Interviewer: The target is an ACT domain-containing protein from Acidaminobacter, possibly just one domain of it: MTKKLHAKVDHGVDGLIRVLSTLRRREFDVVGVEMEEHEGALWITLDAPDQTTDRALDHVRKLYGVHDVRWVR

The starting design is an 81-residue minibinder: DEFEDVDAELKGFAEKVREALEKYPGVRLKLQKLRDYVLVVIEKDGEEVLRVALPYVDREEERFEKGKNIVLIAEILLRKN

Modelled complex:
Amino acid sequence: MTKKLHAKVDHGVDGLIRVLSTLRRREFDVVGVEMEEHEGALWITLDAPDQTTDRALDHVRKLYGVHDVRWVR
Amino acid sequence: DEFEDVDAELKGFAEKVREALEKYPGVRLKLQKLRDYVLVVIEKDGEEVLRVALPYVDREEERFEKGKNIVLIAEILLRKN
Repeated sequence: MTKKLHAKVDHGVDGLIRVLSTLRRREFDVVGVEMEEHEGALWITLDAPDQTTDRALDHVRKLYGVHDVRWVR
Repeated sequence: DEFEDVDAELKGFAEKVREALEKYPGVRLKLQKLRDYVLVVIEKDGEEVLRVALPYVDREEERFEKGKNIVLIAEILLRKN
């Protein structure tokens, strides 16, 4: 099952790298990434059971320079 | 690989990204220059794994830095856990 996470990140692709590295370190299966770098808008598609996906939000919300983290779909 | 409306400088960017990703099988790089940005798409085995809209950058040094970051992001997505 896939879910899409939205976030706003400071510093463009560096912010994206921070989010991705955290998700991979926590062993979430990232299957897609979309970004509008000048707006800092980031969408990440995860393939995970619903029960574990709320942990992904918690981990991402703690990151420096990452804001407005929510599921979008 | 597909390059649409790509000038010589952006083609150089694309070639460096492609070269860095050669070690990953089944990877296709797509670039499209649009009015105010460059759309970079990376596919693995026909599935889109990365789509980034980057502001168009005139300076070669800045393009090189963006290319390195795109490669790093792609490698994170393409590596097995």

How does it sit?

Designer: Every structure and binding change here is computed, with no measurement to confirm it. The binder's fourth strand pairs with a target strand, its V49, R51 and A53 making backbone hydrogen bonds to target V33, M35 and E37. Its second helix lies across target V13, L16, I17, L20, V30 and V33, and its tail reaches target R24.

Interviewer: Take the binder substitutions A to G at position 53, I to V at 76 and L to I at 77. A53 pairs with the target strand, I76 meets target L20 and R24, and L77 meets V30 and V33. Do they favour predicted binding or disfavour it?

Designer: They are predicted to disfavour it strongly. The strand bonds survive, but V76 loses target L20, and I77 trades target V30 for V31 and G32. Looser helix packing and a more flexible strand may both contribute.

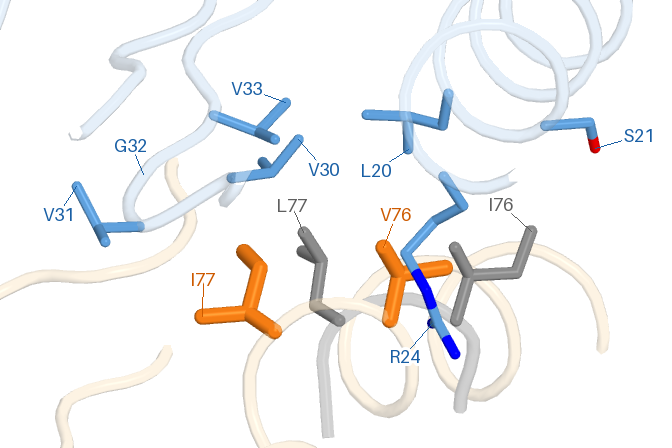
L to I at 77 and I to V at 76 near target L20, R24, V30 and V33, with old side chains gray, new ones orange and target residues blue. Throughout, dashed lines are the polar contacts of just the one model drawn; the text follows the consensus of the predictions, so the two can differ.

Interviewer: Suppose I to V at 76 comes with L to M at 54, a strand residue touching target E37. Would that be predicted to bind weaker than the running best, or stronger?

Designer: Weaker, the prediction suggests. Both positions keep their partners, though binder V52 loses target M35. The contacts don't clearly explain the drop.

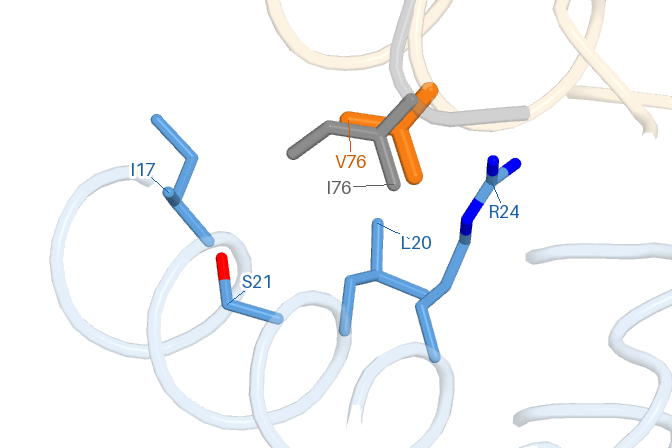
I to V at 76, beside target L20 and R24.

Interviewer: Would modelled binding be better or worse after I to S at 76 and L to E at 77, replacing the side chains on target L20, V30 and V33?

Designer: Far worse, by prediction. No reliable binding arrangement emerges, probably because polar and charged groups suit this greasy patch poorly.

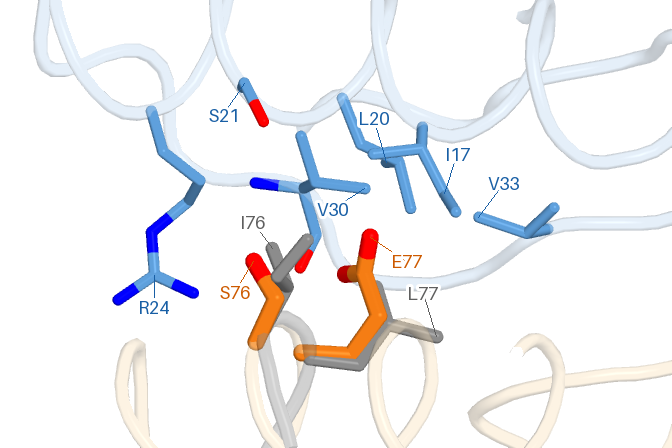
L to E at 77 and I to S at 76, laid onto the earlier pose near target L20, V30 and V33.

Interviewer: Where does a variant stand with I to V at 76 and L to T at 77, on that same patch, plus R to P at 63, a helix position without steady target contact?

Designer: Far behind the running best in predicted binding. V76 touches target L20 and V30, T77 only G32, and binder K66 loses its salt bridge to target E37. Threonine offers less hydrophobic surface, and proline may distort the helix.

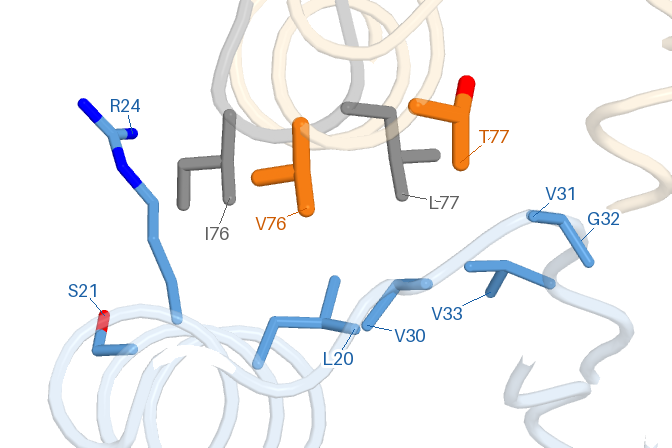
L to T at 77 and I to V at 76, with target L20, V30 and G32.

Interviewer: Consider E to R at 48, L to V at 54 and I to D at 73. On the strand, E48 lies near the like-charged target E34 and L54 touches E37; on the helix, I73 covers target V13, L16, I17 and L20. Favourable or unfavourable?

Designer: Very unfavourable, the prediction says. The binder cannot be placed with confidence. Burying aspartate among hydrophobic residues plausibly outweighs any relief of repulsion at 48.

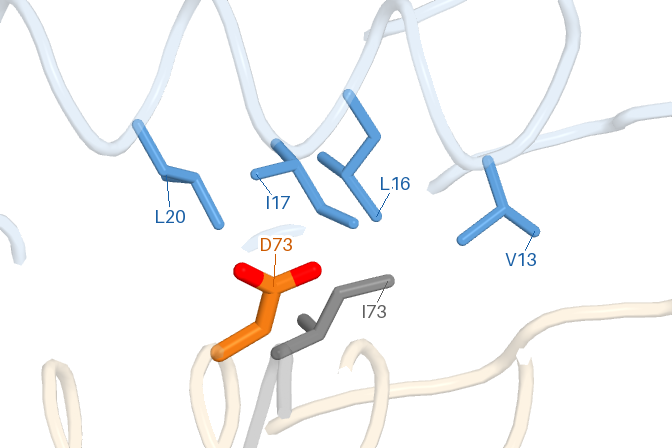
I to D at 73, with target V13, L16, I17 and L20.

Interviewer: Would a variant with I to L at 73 and I to A at 76, where both isoleucines touch target L20, be expected to bind weaker or stronger?

Designer: Much weaker, as computed. Neither replacement reaches L20, although L73 keeps target V13, L16 and I17. Staying hydrophobic seems insufficient without the reach to cover L20.

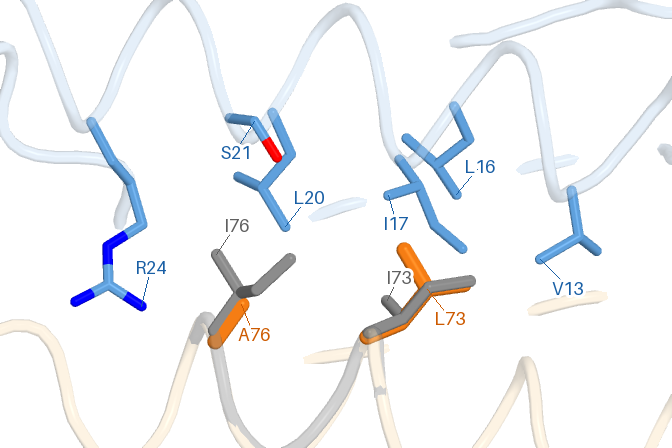
I to L at 73 and I to A at 76, facing target V13, L16, I17 and L20.

Interviewer: Better or worse after A to K at 53, L to N at 72 and I to P at 73? A53 pairs with the target strand, while L72 and I73 share target I17.

Designer: Far worse, as modelled. The binder sits differently, and none of the three holds a steady contact. Proline may disrupt the helix, though its effect isn't isolated.

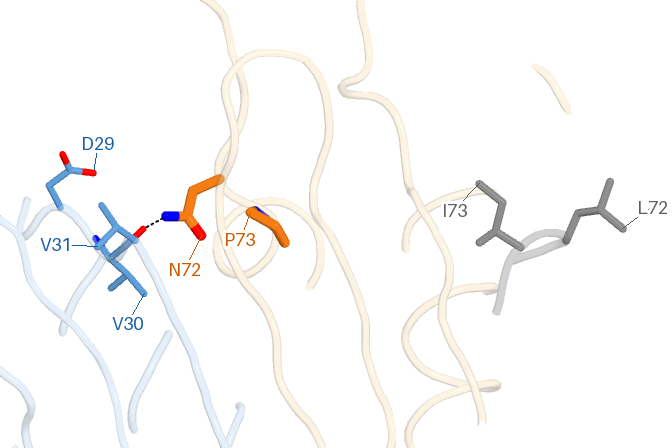
I to P at 73 and L to N at 72, with the old binder laid onto the new pose near target D29, V30 and V31.

Interviewer: Where does V to L at 52 with N to K at 69 stand? V52, on the strand, touches target M35; N69, on the helix, touches target V13 and I17.

Designer: Ahead in predicted binding, so both carry forward into the running best. K69 keeps those contacts and adds a salt bridge to target D14, while L52 only grazes target L16 and M35. Lysine looks the likelier contributor, with its hydrocarbon stem on the patch and its charge at the acidic rim, but the two came together.

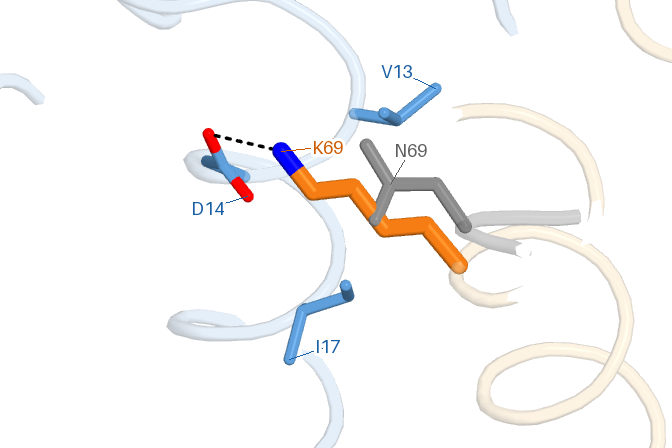
N to K at 69, with target V13, D14 and I17.

Interviewer: Now A to I at 53, L to Y at 54 and L to Y at 77. The first two lie along target M35 to E37, and L77 here touches target L20, V30 and V33. Does that favour predicted binding or disfavour it?

Designer: It is expected to disfavour it heavily. The strand pairing holds, but Y77 leaves target L20 and V33, resting on V30 and V31. Its ring may be too bulky for leucine's place.

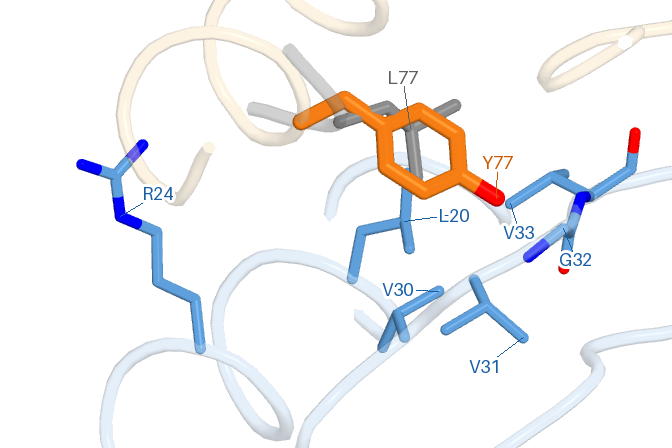
L to Y at 77, among target L20, V30, V31 and V33.

Interviewer: Is computed binding weaker or stronger with V to L at 49, K to D at 80 and N to S at 81? V49 pairs with target V33; in the tail, K80 brushes target R24 and D29, and N81 hydrogen-bonds to R24.

Designer: Probably neither; the predictions are roughly equal, so the running best stays. L49 keeps the backbone bond, and D80 and S81 just skim R24. Those tail side chains seem to contribute little.

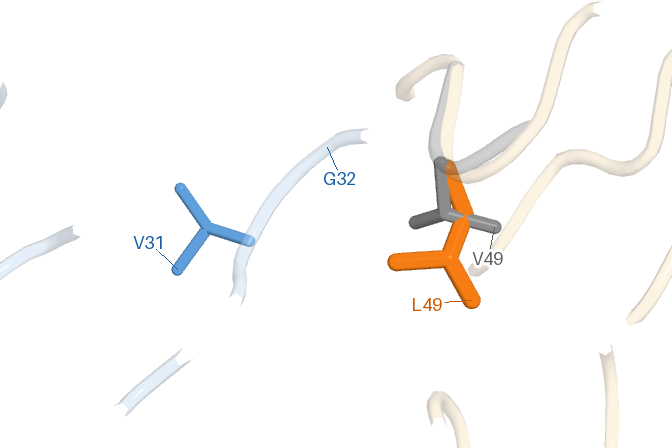
V to L at 49, beside target V31 and G32.

Interviewer: Would the binder be predicted to bind better or worse after K to H at 66 and L to I at 77? K66 touches target V13 and bridges to E37; L77 covers target L20, V30 and V33.

Designer: Worse, according to the prediction. H66 has no steady partner, and I77 keeps only V33. Histidine is shorter and mostly uncharged, and isoleucine branches nearer the backbone, so either could be responsible.

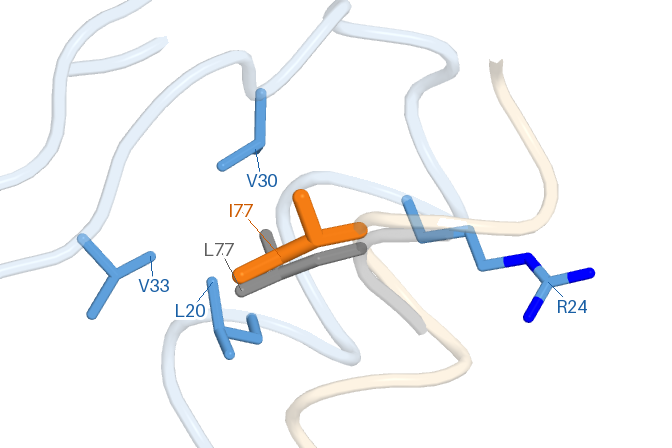
L to I at 77, with target L20, V30 and V33.

Interviewer: Where would you place R to N at 51, L to Y at 54 and K to N at 80? R51 pairs with the target strand and leans on its E34, L54 touches target E37, and K80 brushes target R24 and D29.

Designer: About level in predicted binding, so nothing carries forward. N51 and Y54 preserve their contacts, while N80 has no steady one. Backbone pairing probably explains the tolerance at 51, and Y54 now looks an unlikely cause of the earlier large drop.

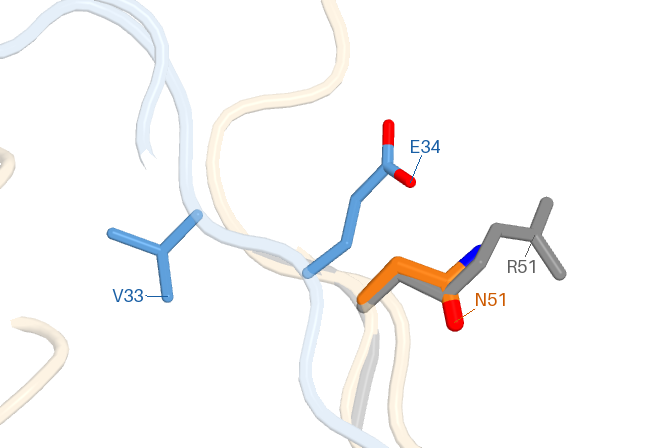
R to N at 51, alongside target V33 and E34.

Interviewer: Is predicted binding favoured or disfavoured by R to K at 51, K to H at 66 and L to I at 72? The old side chains meet target E34, then V13 and E37, then I17.

Designer: Disfavoured, as computed. K51 and I72 keep their partners, but the salt bridge goes again, and binder I73 and L77 lose target V13 and L20 respectively. That recurrence suggests the lysine at 66 matters.

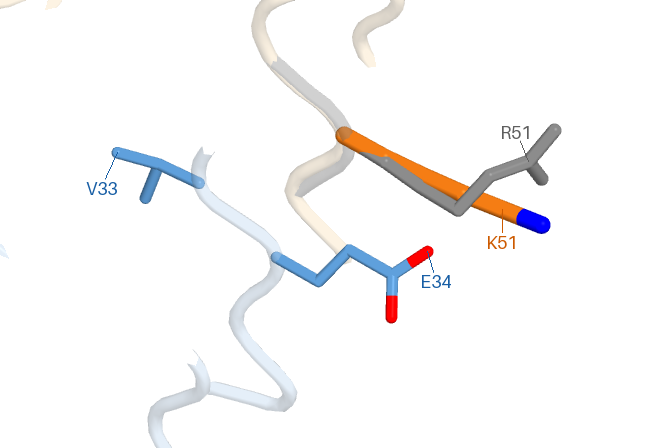
R to K at 51, alongside target V33 and E34.

Interviewer: Would a variant with V to Y at 49, R to H at 51 and P to H at 55 be predicted to bind weaker or stronger? V49 and R51 pair with the target strand, and P55 touches target E37.

Designer: It is expected to be much weaker. The binder shifts, Y49 meets target R24 instead of V33, and neither histidine holds a contact. Together, these rings may prevent the strands from aligning.

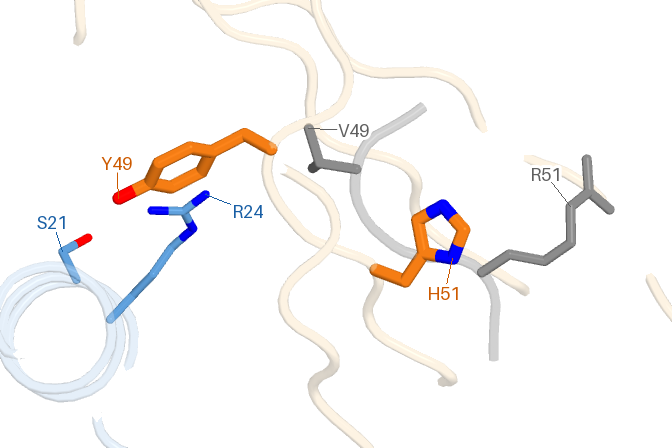
V to Y at 49 and R to H at 51, with the old binder laid onto the new pose near target S21 and R24.

Interviewer: Better or worse after L to F at 54, against target E37, and L to D at 77, against target L20, V30 and V33?

Designer: Far worse in the prediction, with no dependable placement. Since a ring was tolerated at 54, the charge at 77 is the likelier cause.

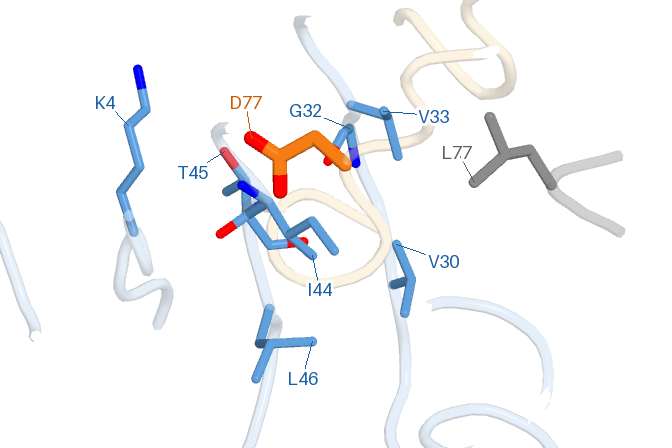
L to D at 77, laid onto the earlier pose near target V30, G32 and V33.

Interviewer: Where does the variant with A to L at 53, L to E at 72 and I to L at 76 stand? A53 pairs with the target strand and touches its E36, L72 meets target I17, and I76 meets target L20 and R24.

Designer: Ahead in modelled binding, and it becomes the running best. L53 and E72 keep their partners, L76 keeps L20 and the backbone bond to R24, and binder Y37 gains target H38. Leucine may fit the helix better at 76, and 72 may be exposed enough for a charge, but no single substitution can take the credit.

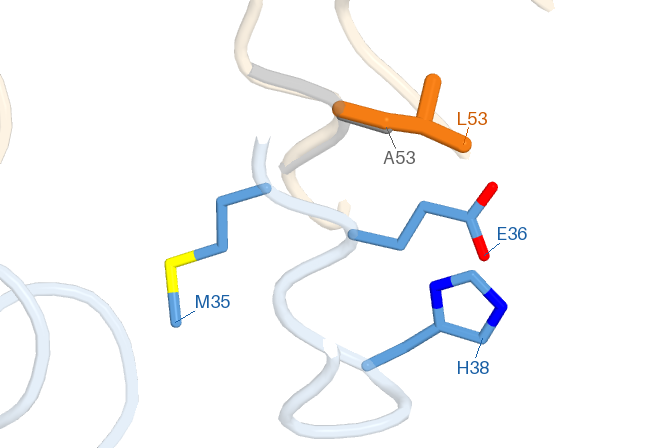
A to L at 53, with target M35, E36 and H38.

Interviewer: Take Y to R at 37, L to Q at 54 and K to L at 80. Y37, on the binder's third strand, touches target H38, L54 touches target E37, and K80 now has a backbone hydrogen bond to target R24. Favourable or not?

Designer: Predicted to be unfavourable. Q54 hydrogen-bonds to target E37, but R37 scarcely reaches H38, and binder positions 79 and 80 lose their bonds to R24. Those losses may outweigh the gain.

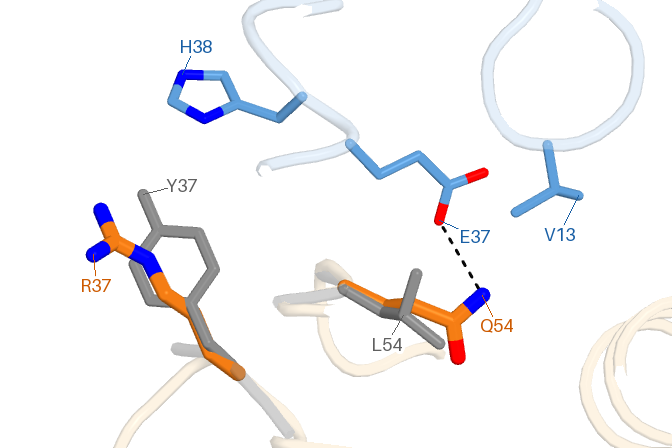
L to Q at 54 and Y to R at 37, near target V13, E37 and H38.

Interviewer: Which design is best overall?

Designer: The one carrying V to L at 52, A to L at 53, N to K at 69, L to E at 72 and I to L at 76. It has a confidently modelled interface and is predicted to bind far better than the start: DEFEDVDAELKGFAEKVREALEKYPGVRLKLQKLRDYVLVVIEKDGEEVLRLLLPYVDREEERFEKGKKIVEIAELLLRKN

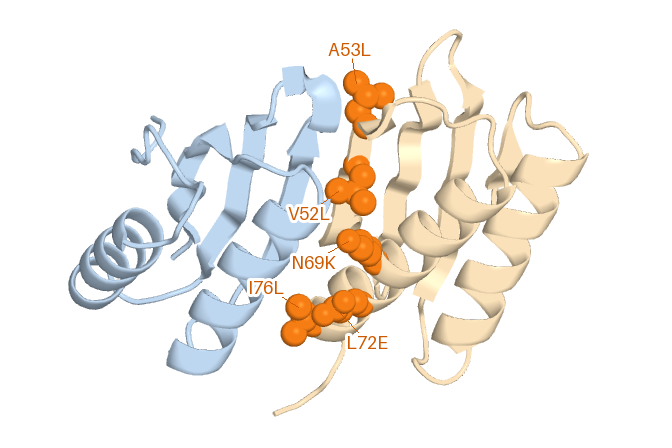
The whole final complex, with the target pale blue, the binder pale orange and the side chains that differ from the start as orange spheres.

Interviewer: What does this target want from a binder?

Designer: The predictions favour a paired strand beside a closely fitted hydrophobic helix. Binder positions 49, 51 and 53 bond through their backbones to target V33, M35 and E37, and accept some variety of side chain. On the helix, I73, L76 and L77 cover the patch formed by target V13, L16, I17, L20, V30 and V33. At its rim, lysines at 66 and 69 pair with target E37 and D14.

They argue against charged or small residues at 73, 76 and 77, any tested replacement for leucine at 77, histidine at 66, proline within the helix, and rings at 49, 51 and 55 together. Because the substitutions came in groups, each of these preferences remains an inference.